Designing a minibinder for a PadR family transcriptional regulator

The starting design is a helical minibinder of 80 residues, modelled against a PadR family transcriptional regulator from Actinomycetes.

Target sequence: MEPGVTGKTDAGKAESQLRKGVLEYCVLALLRDGPRYGVELLGVLGAVRVMATSQGTIYPLLARLRRDGLVDTSWQESPSGPPRRYYALTASGRTALEEFITIWPYFRDAVDSFIADTPGDSA

Starting design: PPPLTPVERYQRWKKALGNRTLIRAARRFARRQGIPIPEAARNLDDVTDDDVDAFLEMLFGFGGGSFWDELYRLAARRRR

The predicted pose of the binder on its target:
């Protein structure tokens, strides 16, 4: 056993922290065009590698969004299986999403400017 | 009388069984299936209706019909 061998795969830590900061707005964006249920949201996010998340993350997030008034929920019938809980944006949810869309390019550009590589461009 | 729809059945079960019973059944199922238990479901005394709905929705989706059938059997026993 090698107890001191850790940290070589910490590249995922930065990715995880970045995803944690934006995940709720990506979820709100996915709801912009209509209601969706949790399994559907997981599937769409999972198709984008850096945005893939688990049931253990997305369902508590959805509960928080509902408590904060950014989404509403309804149970919908299914033909023979358990019901589905659909999530839809509220007016407040749309406002929060629009605020994020407004600020995101400035945040993105600021980060890029701090980490920019200038030597290659001058050569 | 017409049979209950899945939504009507779930709401009736939730009212009849209570949040504590539902969360206990959900945690037992999740442990058997190796499904992670969310933080909100670890403290049975503080769980909200939204926490119950979120956890059960997760198990309905992830566990398919298996957890739904387990709840059906539990509710049938309580009906007496």
């Amino acid at each position: 056993m090698e107890p001191g061998v850790t940290g070589k795969t910490d590249a995922g830590k930065a990715e995880s922290q970045l995803r944690k900061g934006v995940l709720e707005y990506c979820v709100l964006a996915l709801l912009r065009d209509g209601p969706r249920y949790g399994v559907e949201l997981l599937g769409v996010l999972g198709a984008v590698r850096v945005m893939a998340t688990s049931q253990g993350t997305i369902y508590p997030l959805l509960a928080r969004l509902r408590r904060d008034g950014l989404v509403d929920t309804s149970w919908q019938e299914s033909p023979s299986g358990p019901p589905r809980r659909y999530y839809a944006l509220t007016a407040s949810g749309r406002t929060a999403l629009e605020e994020f869309i407004t600020i995101w390019p400035y945040f993105r550009d600021a980060v890029d400017s701090f980490i920019a590589d200038t030597p290659g461009d001058s050569a | 009388p017409p049979p209950l729809t899945p939504v009507e059945r779930y709401q009736r079960w939730k009212k009849a069984l209570g949040n504590r019973t539902l969360i206990r059944a959900a945690r037992r199922f999740a442990r058997r299936q190796g499904i992670p238990i969310p933080e909100a479901a670890r403290n049975l005394d503080d769980v909200t209706d939204d926490d119950v709905d979120a956890f059960l929705e997760m198990l309905f989706g992830f566990g398919g019909g298996s957890f739904w059938d387990e709840l059906y059997r539990l509710a049938a026993r309580r009906r007496r």

The binder's first helix rests against the target's Trp75, Glu77 and Pro83. Its third helix sets acidic side chains beside the target's Arg66 and Arg85, and nonpolar ones against the target's Tyr59 and Trp75. All structures and outcomes here are computed predictions of the interface, not measurements. Each candidate is made from, and compared with, the best design so far, called the reference.

1. Take histidine in place of Glu8, glycine in place of Asp50 and alanine in place of Asp53. Glu8 only grazes the target, while the third-helix aspartates form salt bridges, both with the target's Arg85 and Asp50 also with its Arg66. Would you expect a stronger or weaker binder? Far weaker, by prediction, with no reliable pose. Losing the charge pairs is the likely cause, though no mutation is tested alone.

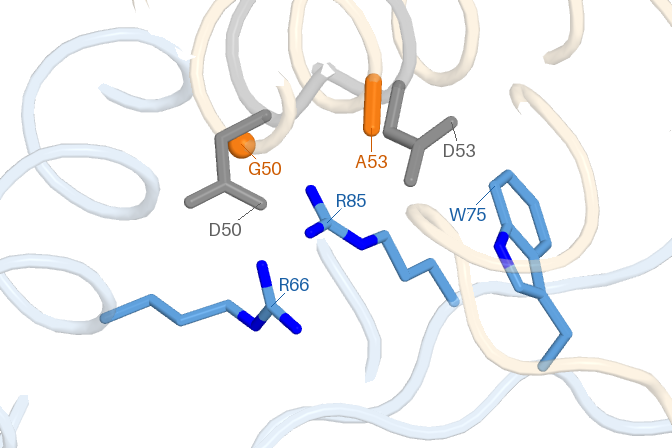
Glycine in place of Asp50 and alanine in place of Asp53, laid onto the earlier pose, with old side chains gray, new ones orange and the target's Arg66, Trp75 and Arg85 blue. These views use one predicted model apiece and draw its polar contacts as dashes; the description keeps to bonds found in a majority of the models.

2. Phe60, in the binder's third helix, lies against the target's Trp75 and Pro82. Is serine in place of Phe60 worth pursuing? No, predicted binding is far worse, and the placement becomes uncertain. A small polar group probably cannot cover these rings as phenylalanine does.

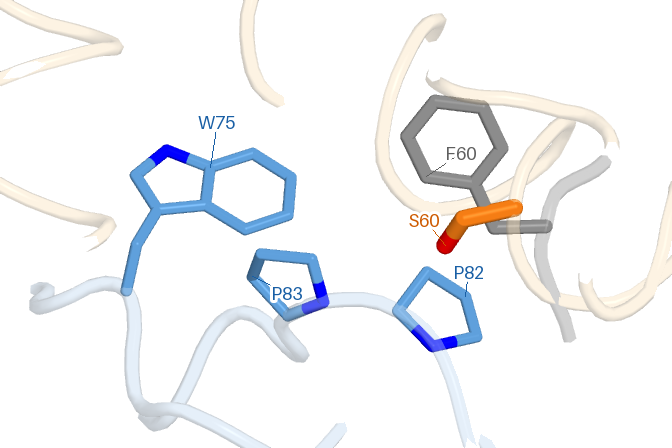
Serine in place of Phe60, with the target's Trp75, Pro82 and Pro83.

3. Pro6, at the start of the binder's first helix, touches the target's Pro83. Does alanine in place of Pro6 improve binding? Yes, the prediction improves, and this becomes the reference. Ala6 keeps that contact and adds a backbone hydrogen bond to the target's Glu77, plausibly through the amide hydrogen that proline lacks. The binder's Asp53 also gains a hydrogen bond to the target's Trp75.

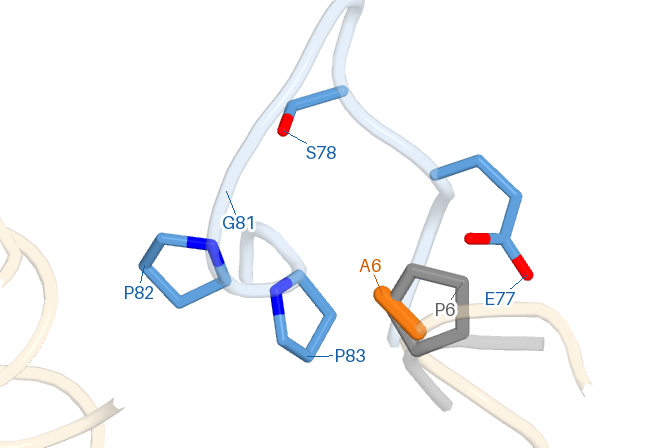
Alanine in place of Pro6, with the target's Glu77 and Pro83.

4. The binder's Ala6 now meets the target's Glu77 and Pro83. Would phenylalanine in place of Ala6 make binding stronger or weaker? Much weaker, as computed. No dependable pose emerges, and the ring may be too bulky beside this target loop.

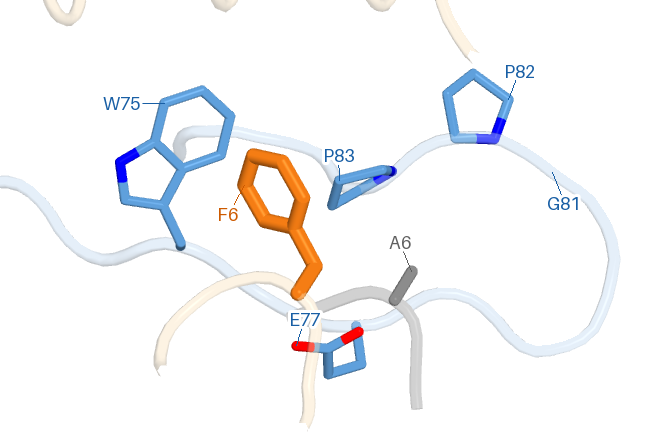
Phenylalanine in place of Ala6, with the target's Trp75, Glu77 and Pro83.

5. The binder's Thr5, just before the first helix, touches and hydrogen bonds to the target's Glu77, while its Asp50 pairs with the target's Arg66 and Arg85. Is serine in place of Thr5, with glutamate in place of Asp50, worth pursuing? No, it is predicted to bind worse. The hydrogen bond and salt bridges survive, and Glu50 reaches the target's Ala63, but Ser5 loses threonine's packing. Either the missing methyl group or the longer acid could be responsible.

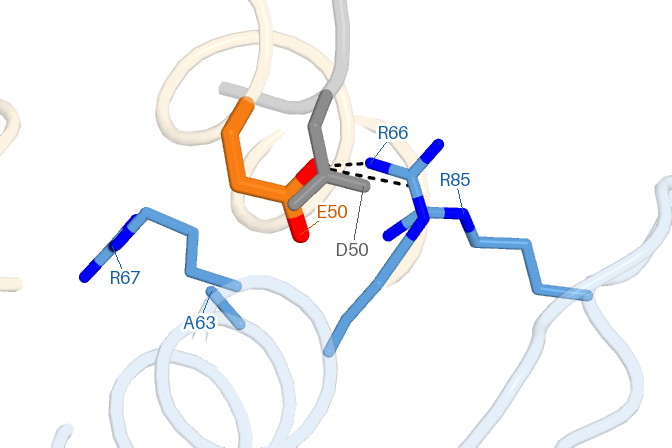
Glutamate in place of Asp50, with the target's Ala63, Arg66 and Arg85.

6. Consider asparagine in place of Ala6, alanine in place of Gln11 and tryptophan in place of Asp51. Ala6 sits against the target's Glu77 and Pro83, while the other two merely brush its Trp75 and Arg67, respectively. Is this an improvement? No, it is a large predicted regression, without a trustworthy pose. Crowding at binder position 6 would fit the phenylalanine result, but the other mutations may contribute.

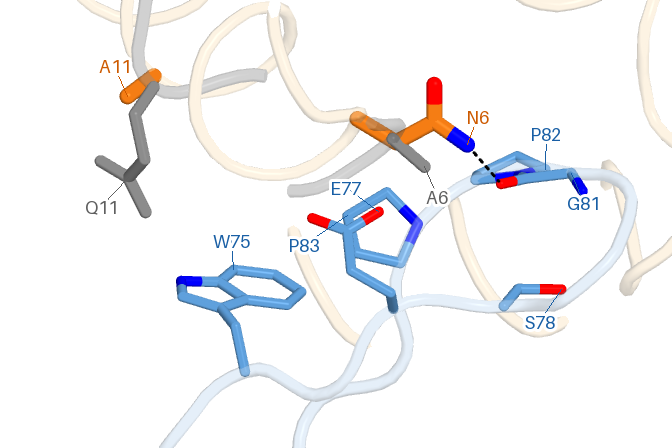
Asparagine in place of Ala6 and alanine in place of Gln11, with the target's Trp75, Glu77 and Pro83.

7. This candidate has threonine in place of Val7, histidine in place of Asp50 and leucine in place of Ala54. Val7 lies along the target's Trp75, Gln76 and Glu77, Asp50 pairs with two target arginines, and Ala54 makes only glancing contact. Stronger or weaker? Far weaker in the prediction, with no settled placement. Removing the acid is again a suspect, although the effects cannot be separated.

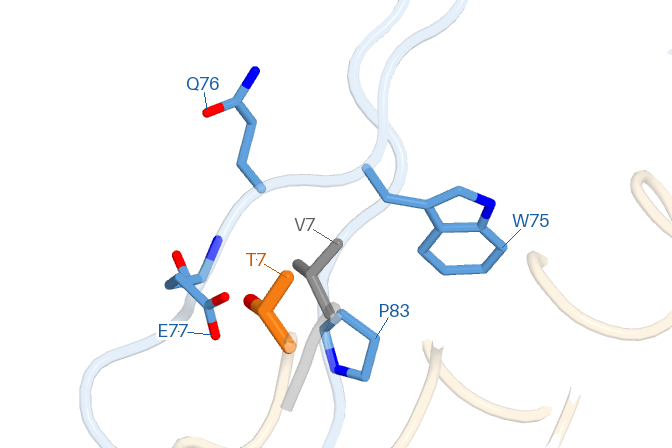
Threonine in place of Val7, laid onto the earlier pose, with the target's Trp75, Gln76 and Glu77.

8. In the binder's third helix, Ala54 skims the target's Tyr59, Ala63 and Arg85, and Gly61 scarcely reaches the target's Val39. Is aspartate in place of both Ala54 and Gly61 worth pursuing? Yes, predicted binding is far better, and this becomes the reference. Asp54 forms salt bridges with the target's Arg66 and Arg85, while Asp61 rests on the target's Val39 and hydrogen bonds to its Tyr59. The binder's Asp51 also pairs with the target's Arg66. Charge matching and the new hydrogen bond probably help, but neither mutation can take sole credit.

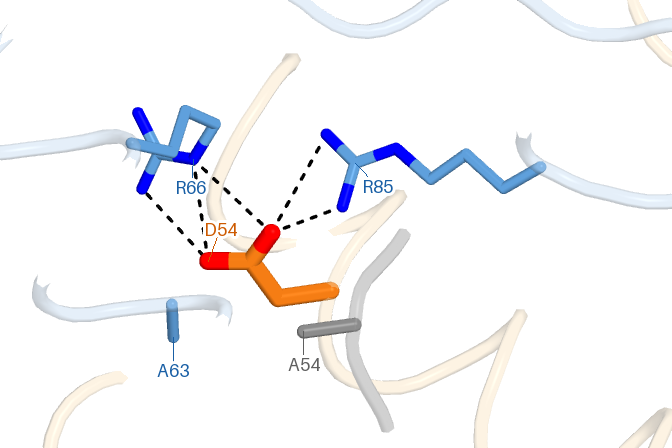
Aspartate in place of Ala54, with the target's Ala63, Arg66 and Arg85.

9. The binder's Ala6 touches the target's Pro83, and its Phe60 covers the target's Trp75 and Pro82. Does glycine in place of Ala6, with leucine in place of Phe60, improve binding? No, the prediction worsens. Leu60 keeps both partners, while Gly6 retains the backbone hydrogen bond but loses the proline contact. Less nonpolar surface at either site could explain it.

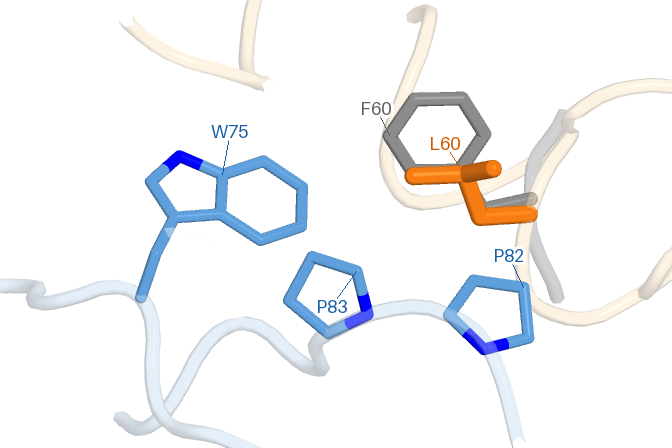
Leucine in place of Phe60, with the target's Trp75, Pro82 and Pro83.

10. Gly65, in a binder loop, has no lasting target contact. Would asparagine in place of Gly65 strengthen or weaken binding? Neither; the prediction is comparable, and the reference stays. Asn65 only grazes the target's Gly81 and Pro82, and contacts gained and lost elsewhere may cancel.

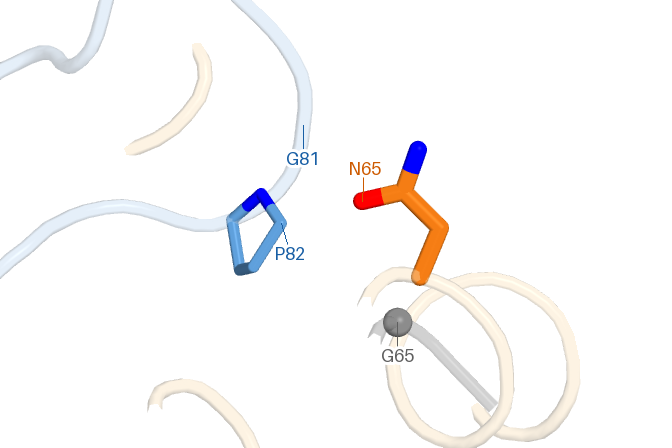
Asparagine in place of Gly65, with the target's Gly81 and Pro82.

11. In the binder's third helix, Asp53 hydrogen bonds to the target's Trp75 and leans on its Arg85, while Phe62 touches the target's Gln55. Is asparagine in place of Asp53, with glutamine in place of Phe62, worth pursuing? No, modelled binding is far worse. Gln62 adds a hydrogen bond to the target's Gln55, but Asn53 loses both its hydrogen bond and its arginine contact. The lost charge may matter, as may the lost aromatic ring.

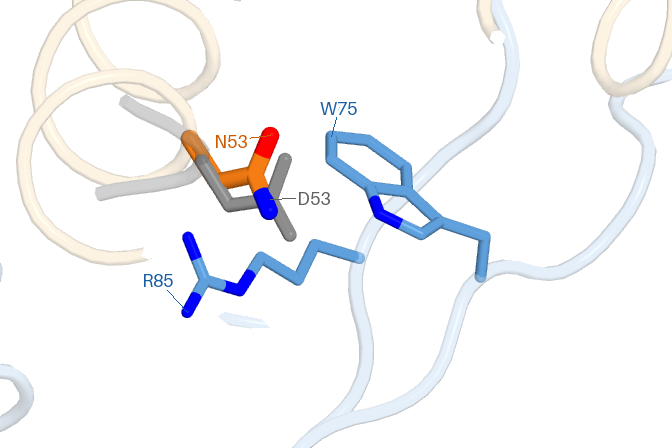
Asparagine in place of Asp53, with the target's Trp75 and Arg85.

12. Take glycine in place of Ala26, methionine in place of Ile35 and alanine in place of Glu57. The first two, in the second helix and a loop, have no steady target partners. Glu57, in the third helix, pairs with the target's Arg85, hydrogen bonds to its Tyr87 and touches its Tyr59 and Trp75. Is this an improvement? Yes, a predicted one, and all three mutations enter the reference. Ala57 keeps only packing against the arginine, and Met35 brushes the target's Gln55. The binder's Pro36, Met58 and Phe60 gain contacts with the target's Gly56, Gln55 and Pro83, respectively. The binder may settle more snugly, but which mutation helps is unresolved.

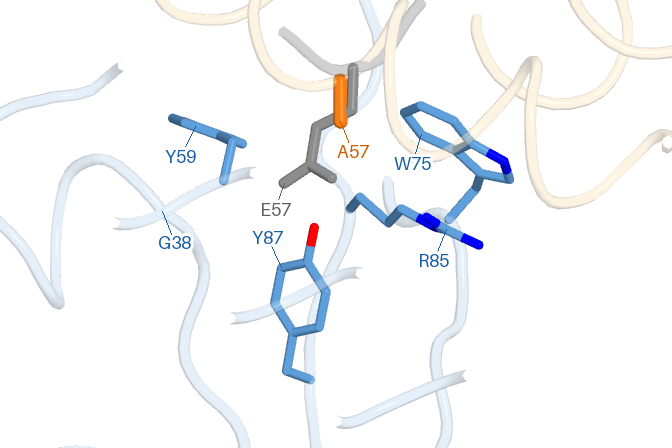
Alanine in place of Glu57, with the target's Tyr59, Trp75, Arg85 and Tyr87.

13. The binder's Asp54 bridges the target's Arg66 and Arg85, and its Phe60 covers the target's Trp75, Pro82 and Pro83. With alanine in place of Asp54 and glutamate in place of Phe60, is binding stronger or weaker? Far weaker, as computed. Ala54 touches the target's Tyr59 and Pro60, while Glu60 pairs with the target's Arg85 but leaves its Pro82 and Pro83. The new charge pair apparently cannot repay the lost bridges and packing.

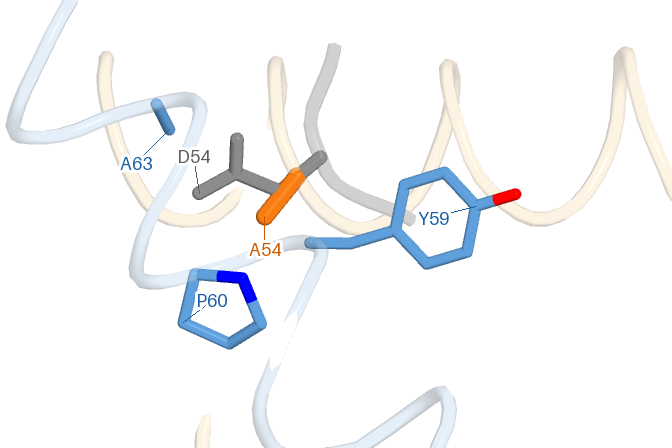
Alanine in place of Asp54, with the old binder laid onto the new pose beside the target's Tyr59, Pro60 and Ala63.

14. Consider lysine in place of Tyr10, tyrosine in place of Asp54 and serine in place of Asp61. The old residues meet, in order, the target's Trp75, its arginine pair, and its Tyr37, Val39 and Tyr59. Is this worth pursuing? No, expected binding is far worse, and no convincing pose forms. Removing two acids and adding a positive charge probably suits this arginine-bearing surface poorly.

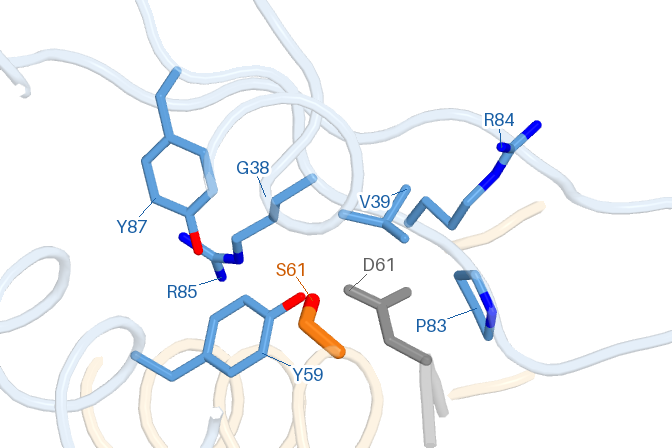
Serine in place of Asp61, with the target's Gly38, Val39 and Tyr59.

15. The binder's Met35 lightly touches the target's Gln55, and its Arg79, in the fourth helix, has no steady target contact. Does leucine in place of Met35, with alanine in place of Arg79, improve binding? No; predicted binding is about the same, and the reference stays. The contacts are unchanged, suggesting that both sites are peripheral.

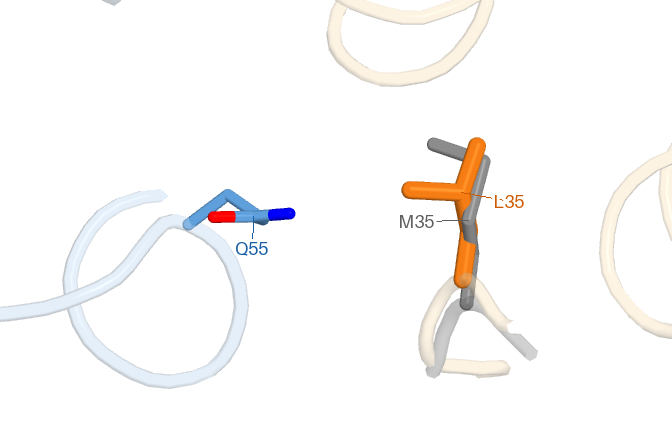
Leucine in place of Met35, with the target's Gln55.

16. Asn19, in the binder's second helix, sits away from the target. Would proline in place of Asn19 make binding stronger or weaker? Neither; the prediction is comparable, and the mutation is not kept. Pro19 also stays clear. Some contacts with the target's arginines disappear elsewhere, so contacts alone do not explain the tie.

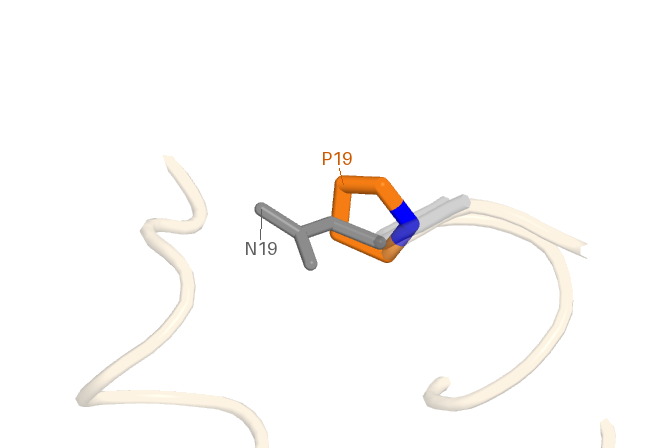
Proline in place of Asn19, with no target residue near enough to draw.

The best design overall is candidate 12, with a confidently modelled interface and far better predicted binding than the start. It carries alanine in place of Pro6 and Glu57, glycine in place of Ala26, methionine in place of Ile35, and aspartate in place of Ala54 and Gly61.

Final design: PPPLTAVERYQRWKKALGNRTLIRAGRRFARRQGMPIPEAARNLDDVTDDDVDDFLAMLFDFGGGSFWDELYRLAARRRR

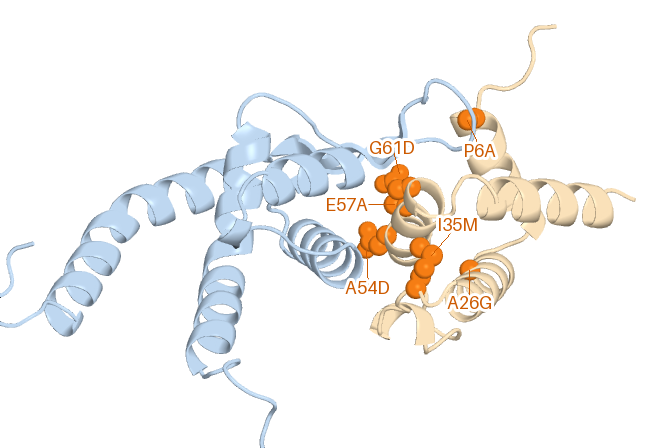
The final complex, with the target pale blue, the binder pale orange and side chains that differ from the start as orange spheres.

The predictions favor an acidic third helix. Aspartates at binder positions 50, 51, 53 and 54 face the target's Arg66 and Arg85, and another at binder position 61 hydrogen bonds to the target's Tyr59. Not every acid is needed, since alanine serves at binder position 57.

They also favor nonpolar cover for the target's Trp75, Pro82 and Pro83, supplied by the binder's Phe60 along with its Val7, Tyr10 and Trp68. The binder's Met58 and Phe62 likewise lie over the target's Gln55 and Tyr59. At binder position 6, they prefer alanine, which is small and leaves the backbone free to bond with the target's Glu77.

The clearest things to avoid are bulk at binder position 6 and a small polar residue at 60. Candidates with several mutations also argue, less directly, against giving up the binder's aspartates at 50, 53 and 54.